The starting design was an antibody Fv set against a largely helical face of a bacterial anti-sigma factor antagonist.

Target: MKIKSRIDESIAILEIEGSLSSEEKLIFEKEINQYVEKKLNLVLDLSKVTFIDSTTLGSLVKYYSIYRKENKHILMASINRQIYDVFQLTGIAKQIQIFDSTQKAIDFIRGS

Starting design: VH: QVQLVQSGAEVKKPGSSVKVSCKASGYTFTVVPIHWVRQAPGQGLEWIGYIDPQNGNTEYNQKFKDKATITADESTNTAYMELSSLRSEDTAVYYCARGLKALDYWGQGTLVTVSS VL: DIQMTQSPSTLSASVGDRVTITCSASSSIYLLHWYQQKPGKAPKLLIYTVDFLESGVPARFSGSGSGTEFTLTISSLQPDDFATYYCHQSDDSEQTFGQGTKVEVK

This is the structural model for those sequences.
């Protein structure tokens, strides 16, 4: 798993590559937690994610609830069909918004 | 349509074991954890634990870690819970349910009765 | 682990009443869910992640709260709503349910 991060005018963008599994959970959560502490909106670019397990999906649900309490966004972008189907089957798509591209997610935050 | 169908009621003697099955259909079995929840007669719900069928990883309520063993068989889309060293206090309805954090689909329940 | 305490344990109500059930956590949580259970039946998910209404659940059900205090509300009780209600936290690796609130006919 590789993570590249950047901040674009108070929006944190995490570009994630590879597997999001229980083995990488601590690293993944440590990265997100720093942006929670900074109170920044978060966009997860999942364009290079090949696998995500239920433990990591569960963490995303919890981060959604944390972000919502702070009136901040956590958004998903650029997921492939396989990951999208997992989000639908697990019910994550009912809570977390998914965008076709990172730029569309950024535009949503700025235009809303 | 998502279904969880459990094995039938069991009557057991103290000291024996029981294995309850939970067959899933209508979704991709490996992407959603299976949980086990018990309800003793006239009592509330108690969470036992779950399994991630993708990798076999489990989490247990500490109360049940030496009592319950949760497994899954991907080839048959079936989760199992085995209860060992049964006592009369283990008499309950045992439910399987699926979900990441909330339990959105439940099996019909399996009554396990432990009596001498 | 996180203990969940429901109040009241039993509630007598009439059709049309506004019903409020509370759930208190021993520490702050973000993931709180509500279930309905009728005698001889499996529990049914009503509300997930505090206030999201599960598909097929009537709009008269709602959830609210944060931190340690959470509420399930039935705005106008219907005959189908006489049941036992449970809250459930899944913040911790060890999940817990409240003890239940029975809503019965007055």

Residues were numbered sequentially along each chain. Because every structure was a model, each effect on binding described here is a prediction and not a measurement.

Heavy-chain Leu100, in CDR-H3, lay against the target's Ser54, Leu57, Thr90 and Ile92, and the neighboring Lys101 rested on Gly58 and Val61. Heavy-chain Pro33 and Asp52 met the target's Ser54. Farther along that helix, light-chain Leu31 covered Val61 and Lys62, while light-chain Tyr30 reached Ser65, Ile66 and Lys69. Light-chain Asp51 and Asp91 formed salt bridges with the target's Arg68 and Lys62, respectively. Each new design was compared with its parent, the best design up to that point.

The first design combined heavy-chain N57Q with light-chain Y30I and T49Y, and the calculation strongly disfavored it. In the parent, heavy-chain Asn57 had only grazed the target's Ser22, but Tyr30 had lain along the helix and Thr49 had hydrogen-bonded to the target's Gln95. No reliable pose emerged, so the damage could not be assigned to one mutation.

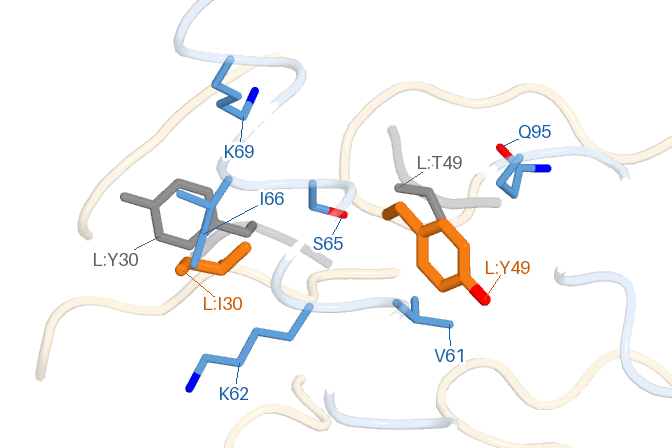
Light-chain Y30I and T49Y near target Ser65, Ile66, Lys69 and Gln95, with old side chains gray, new ones orange and target residues blue. Dashes in these pictures mark polar contacts in a single prediction; a bond that most other predictions lack is treated as absent in the text.

Heavy-chain Q54G was predicted to be harmless, leaving the design about level with the parent. Glycine gave up the glutamine's contact with the target's Phe51, while heavy-chain Asn55 gained a hydrogen bond to the target's Asp53. The Phe51 contact thus appeared dispensable, but the mutation was not retained at this stage.

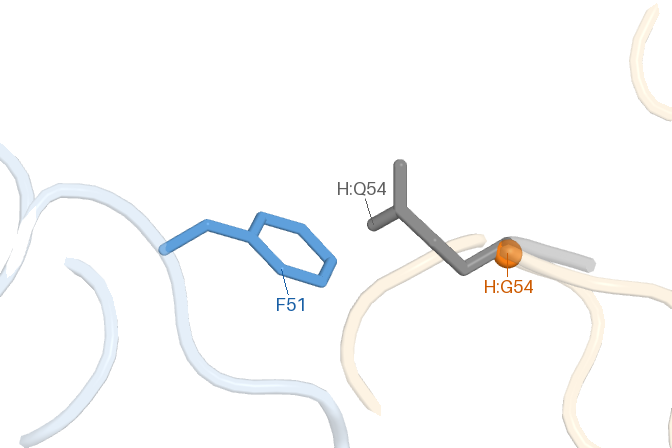
Heavy-chain Q54G beside target Phe51.

With heavy-chain P33S, the modelled interaction became much weaker. Proline had packed against the target's Ser54, and serine hydrogen-bonded to it instead. The new bond was evidently a poor exchange, perhaps because the proline ring both fitted this spot and restrained CDR-H1.

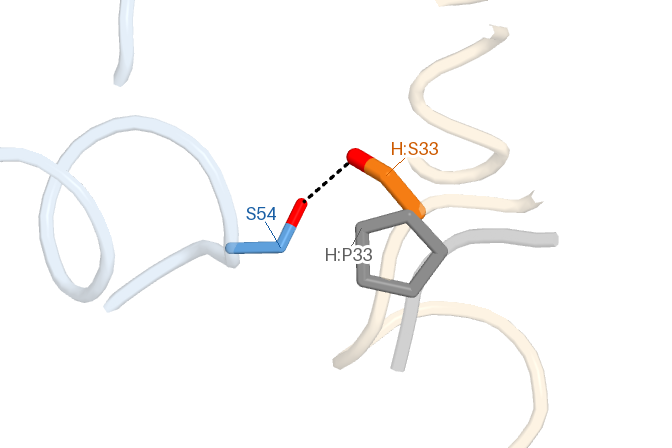
Heavy-chain P33S beside target Ser54.

Light-chain Y30W made the design far less likely to bind, by the model. Tyrosine had fitted against the target's Ser65, Ile66 and Lys69, with a backbone hydrogen bond to Ser65, whereas the tryptophan variant could not be placed with confidence. Aromatic character alone was insufficient, possibly because the larger indole had the wrong shape for this surface.

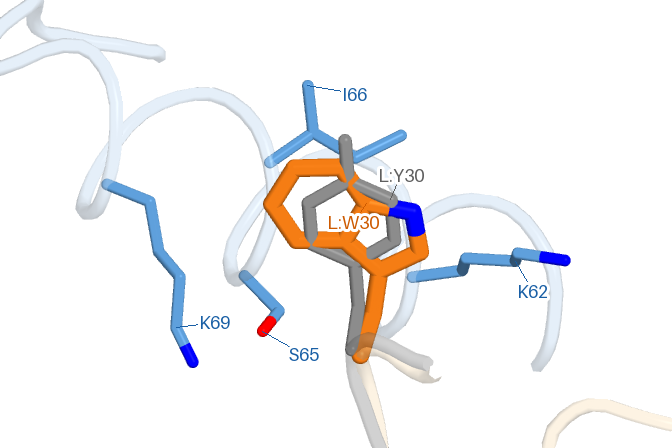
Light-chain Y30W among target Lys62, Ser65, Ile66 and Lys69.

Together, light-chain S28F and Y30D were expected to hurt. Ser28 had brushed the target's Lys69, and phenylalanine found no stable contact. Asp30 kept the backbone bond to Ser65 and the packing on Ile66 and Lys69, and added a salt bridge to Lys69, but no longer packed on Ser65. An exposed ion pair may have been worth less than the ring's broad coverage, although S28F could also have contributed.

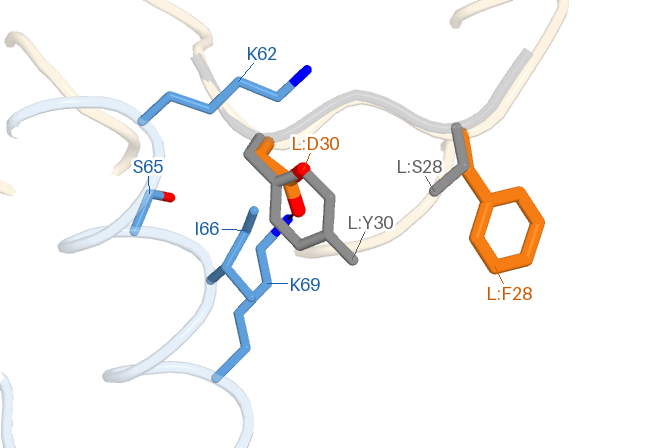
Light-chain Y30D and S28F near target Lys62, Ser65, Ile66 and Lys69.

Pairing heavy-chain K101W with light-chain Y30D was predicted to be very harmful. The model offered no trustworthy pose. A bulky indole may have been hard to accommodate where lysine had lain over the target's Gly58 and Val61, but the tyrosine was lost at the same time.

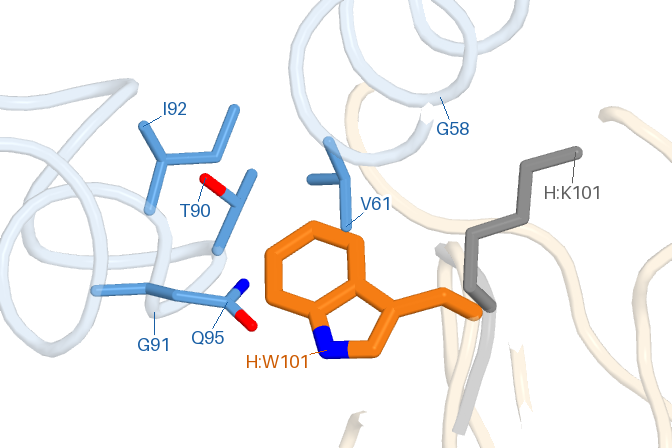
Heavy-chain K101W near target Gly58, Val61, Thr90, Ile92 and Gln95.

Heavy-chain V32I and K101T were favored by the calculation, and this design became the parent. Val32 had scarcely reached the target's Thr90; the longer isoleucine packed against it, as did the adjacent heavy-chain Val31. Threonine preserved the lysine's contacts with Gly58 and Val61. Closer packing and the removal of a flexible, charged side chain from a nonpolar surface were both plausible causes, and neither was tested separately.

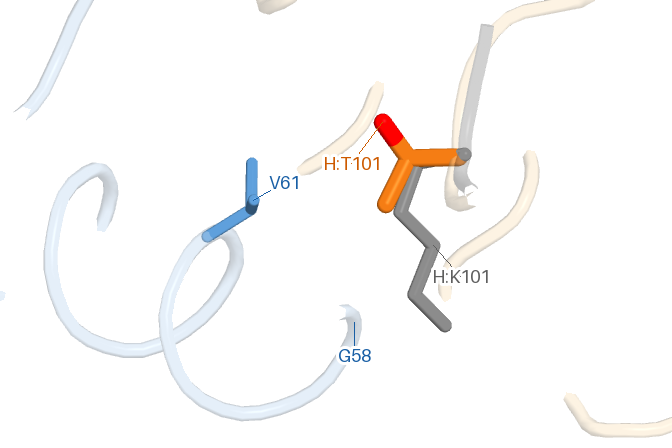
Heavy-chain K101T beside target Gly58 and Val61.

Heavy-chain A102P was expected to hurt badly. Neither alanine nor proline made steady contact with the target, yet heavy-chain Val31 lost its packing on Thr90 and heavy-chain Thr101 lost Gly58. The effect was presumably indirect, with proline constraining the CDR-H3 backbone and shifting the residues that did make contact.

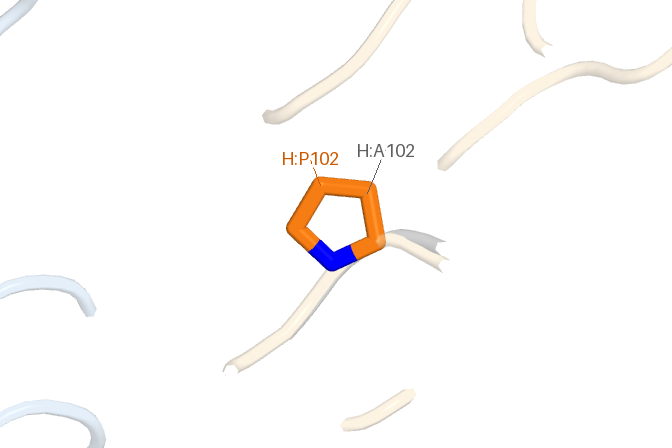
Heavy-chain A102P, with no target residue close enough to be drawn.

The modelled interaction also weakened sharply with light-chain L31P. Leucine had covered the target's Val61 and Lys62, and no dependable pose remained without it. Proline probably lacked the necessary reach and may have distorted the loop carrying Tyr30.

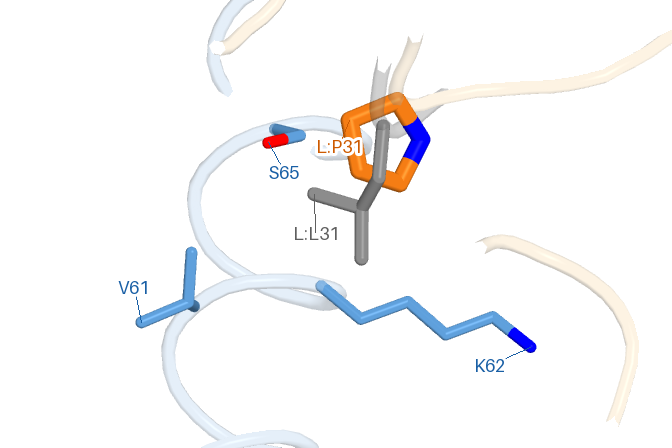
Light-chain L31P near target Val61, Lys62 and Ser65.

A design carrying heavy-chain I32Y and T101D with light-chain L31G was strongly disfavored by the calculation. Its pose was too uncertain to interpret. Each mutation posed a possible problem: extra bulk beside the target's Thr90, a charge near Gly58 and Val61, and the loss of the leucine that had covered Val61 and Lys62.

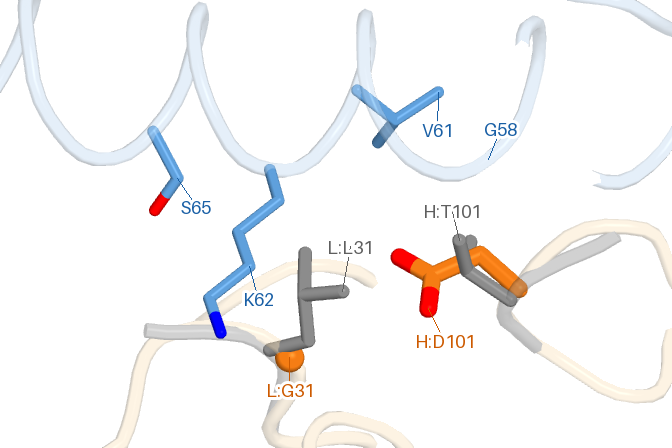
Heavy-chain T101D and light-chain L31G, laid onto the parent's pose, near target Gly58, Val61, Lys62 and Ser65.

Heavy-chain T101N with light-chain Y30S and Y48G left the Fv much less likely to bind, by the model. In the parent, Tyr30 had spanned the target's Lys62, Ser65, Ile66 and Lys69, and the framework residue Tyr48 had leaned on Gln95. Removing both rings while putting a more polar group near Val61 plausibly cost too much packing, though no reliable pose was available to show this.

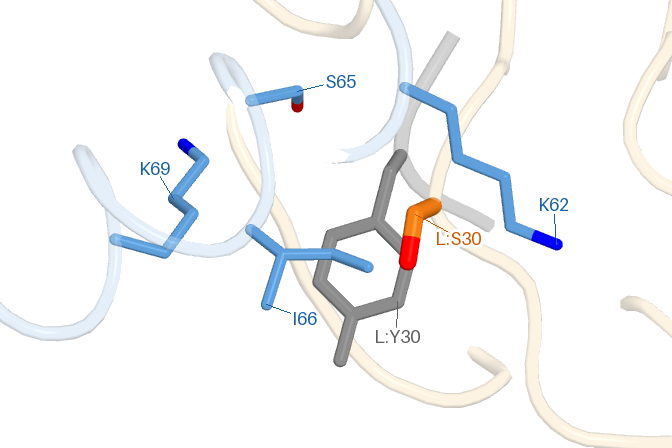
Light-chain Y30S among target Lys62, Ser65, Ile66 and Lys69.

Light-chain D51N and D91F were predicted to be severely harmful in combination. They removed the negative charges that had paired with the target's Arg68 and Lys62, and the complex could no longer be modelled with confidence. This suggested that charge complementarity mattered, without separating either salt bridge from the effect of the phenylalanine's bulk.

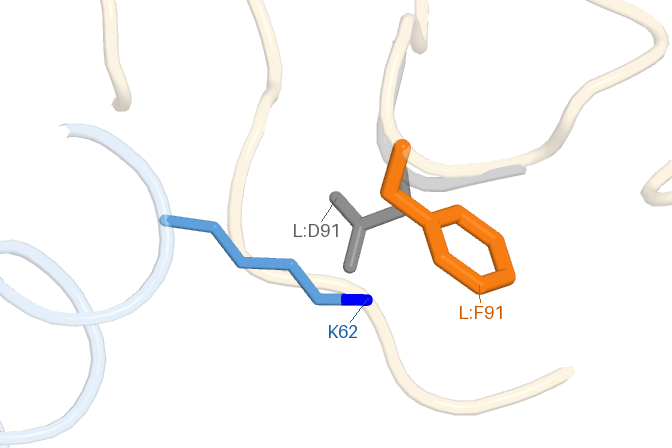
Light-chain D91F, laid onto the parent's pose, beside target Lys62.

With light-chain Y30N and L31I, the modelled interaction became weaker. Asparagine kept the backbone bond to the target's Ser65 and the contact with Ile66, and hydrogen-bonded to Lys69, but covered less of the helix than tyrosine had. Isoleucine still met Val61 and Lys62. Elsewhere, heavy-chain Leu100 gained the target's Gly58, but heavy-chain Thr101 lost it, heavy-chain Val31 left Thr90, and the salt bridge from light-chain Asp91 to Lys62 disappeared. The pair seemed to have shifted the seating of both chains.

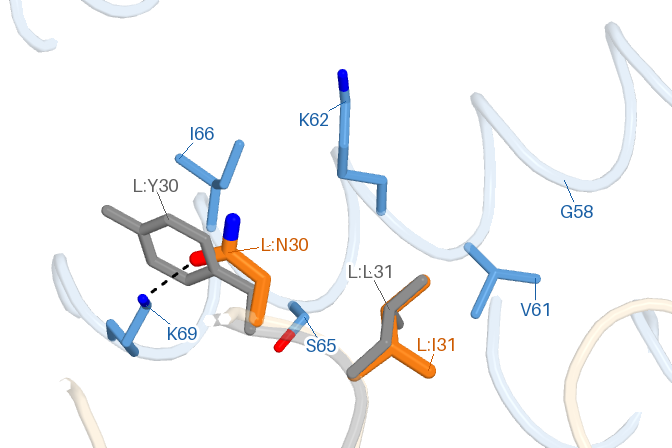
Light-chain Y30N and L31I near target Val61, Lys62, Ser65, Ile66 and Lys69.

The calculation strongly disfavored heavy-chain V31I combined with light-chain D51G. Val31 had packed on the target's Thr90 and Asp51 had paired with Arg68, but the variant gave no credible pose. Losing the salt bridge was the more obvious chemical suspect, although neither mutation was examined alone.

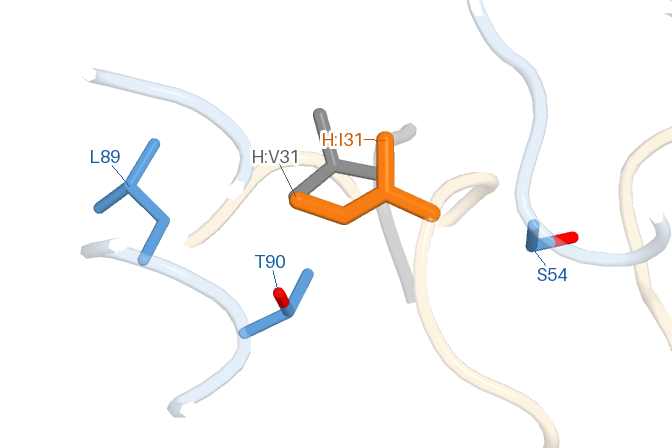
Heavy-chain V31I near target Ser54, Leu89 and Thr90.

Heavy-chain L100I was predicted to be helpful and was carried into the next parent. Isoleucine kept the leucine's contacts with the target's Ser54, Leu57 and Thr90 but not Ile92, and heavy-chain Thr101 moved off Gly58. The contacts did not explain the gain; branching nearer the backbone may have suited the site or steadied the loop.

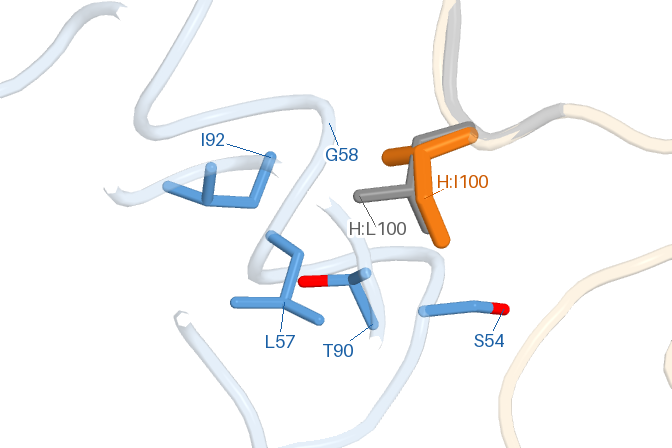
Heavy-chain L100I among target Ser54, Leu57, Gly58, Thr90 and Ile92.

Heavy-chain I100L and T101Y with light-chain Y30D made the modelled interaction far weaker. The restored leucine regained the target's Ile92, and Tyr101 kept Val61 while adding a hydrogen bond to Gln95. Asp30 again formed a salt bridge with Lys69 and held the backbone bond to Ser65, but lost the ring's packing on Lys62, Ser65 and Ile66. The new polar bonds apparently could not offset the combined cost of these mutations.

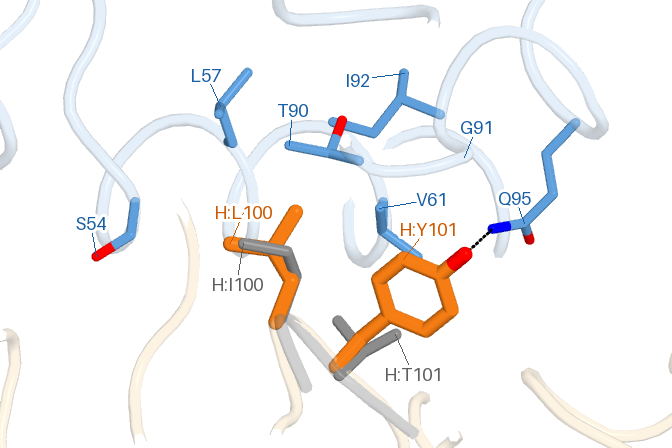
Heavy-chain I100L and T101Y near target Leu57, Val61, Thr90, Ile92 and Gln95.

Heavy-chain V31L and Q54G with light-chain V50I were expected to help, and all three passed into the new parent. Val31 had by then only skimmed the target's Ser54 and Thr90, whereas leucine packed on Leu89 and Thr90, and heavy-chain Ile100 now reached Ile92. Gly54 again gave up Phe51, and Ile50 just touched Ser65, where valine had made no steady contact. Since Q54G had been neutral in an earlier parent, the leucine's longer hydrophobic reach was the likeliest explanation, though it was not isolated.

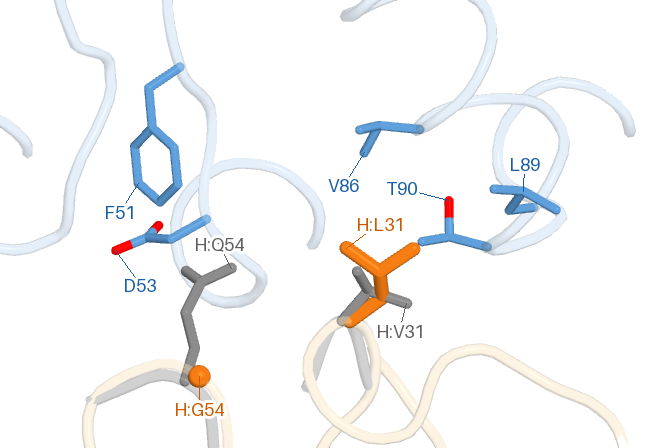
Heavy-chain V31L and Q54G near target Phe51, Asp53, Val86, Leu89 and Thr90.

Heavy-chain A102S with light-chain L31F and I50V was much less likely to bind, by the model. Ser102, like alanine, stayed clear of the target, and position 50 exchanged a glancing contact with Ser65 for one with Lys69. Phe31 still covered Val61 and Lys62, but the adjacent Tyr30 lost its backbone bond to Ser65 and its packing on Lys69. The larger ring may have displaced its neighbor, although the other mutations could have played a part.

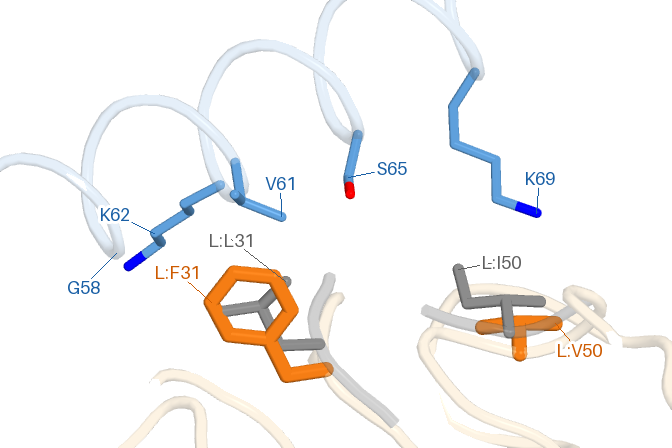
Light-chain L31F and I50V near target Val61, Lys62, Ser65 and Lys69.

The best design overall therefore carried heavy-chain V31L, V32I, Q54G, L100I and K101T, together with light-chain V50I. Its interface was modelled with confidence, and it was predicted to be far more likely to bind than the starting design.

Final design: VH: QVQLVQSGAEVKKPGSSVKVSCKASGYTFTLIPIHWVRQAPGQGLEWIGYIDPGNGNTEYNQKFKDKATITADESTNTAYMELSSLRSEDTAVYYCARGITALDYWGQGTLVTVSS VL: DIQMTQSPSTLSASVGDRVTITCSASSSIYLLHWYQQKPGKAPKLLIYTIDFLESGVPARFSGSGSGTEFTLTISSLQPDDFATYYCHQSDDSEQTFGQGTKVEVK

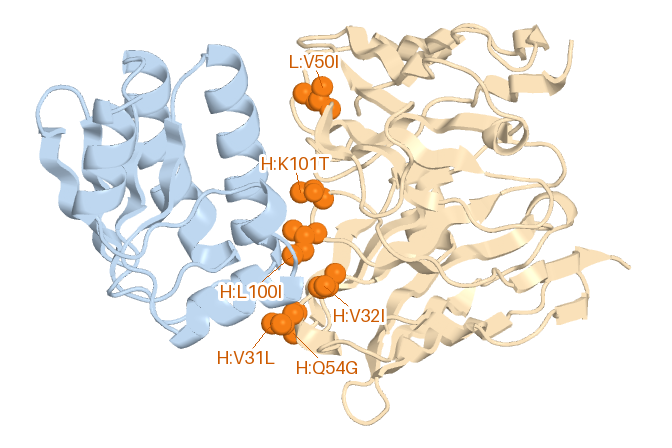
The final complex, with the target pale blue, the binder pale orange and side chains that differ from the start shown as orange spheres.

For this target, the predictions favored closely fitted aliphatic side chains over Leu57, Leu89, Thr90 and Ile92, supplied by heavy-chain Leu31, Ile32 and Ile100. They also favored a compact, uncharged threonine at heavy-chain 101 against Val61, and proline at heavy-chain 33 against Ser54, alongside the hydrogen bond from heavy-chain Asp52. Along the target's helix from Val61 to Lys69, the preferred residues were light-chain Tyr30 and Leu31, and every design that replaced either was disfavored. Aspartates at light-chain 51 and 91 complemented the target's Arg68 and Lys62, while light-chain Tyr48, Thr49 and Phe52 gathered around Gln95, although these positions were changed only in combination or not at all.

The calculations argued against new prolines at heavy-chain 102 and light-chain 31 and against tryptophan at light-chain 30. Less directly, they discouraged large aromatics at heavy-chain 101 and light-chain 31, and the removal of the acidic partners. Above all, they gave no support to trading well-fitted packing for an extra hydrogen bond or salt bridge.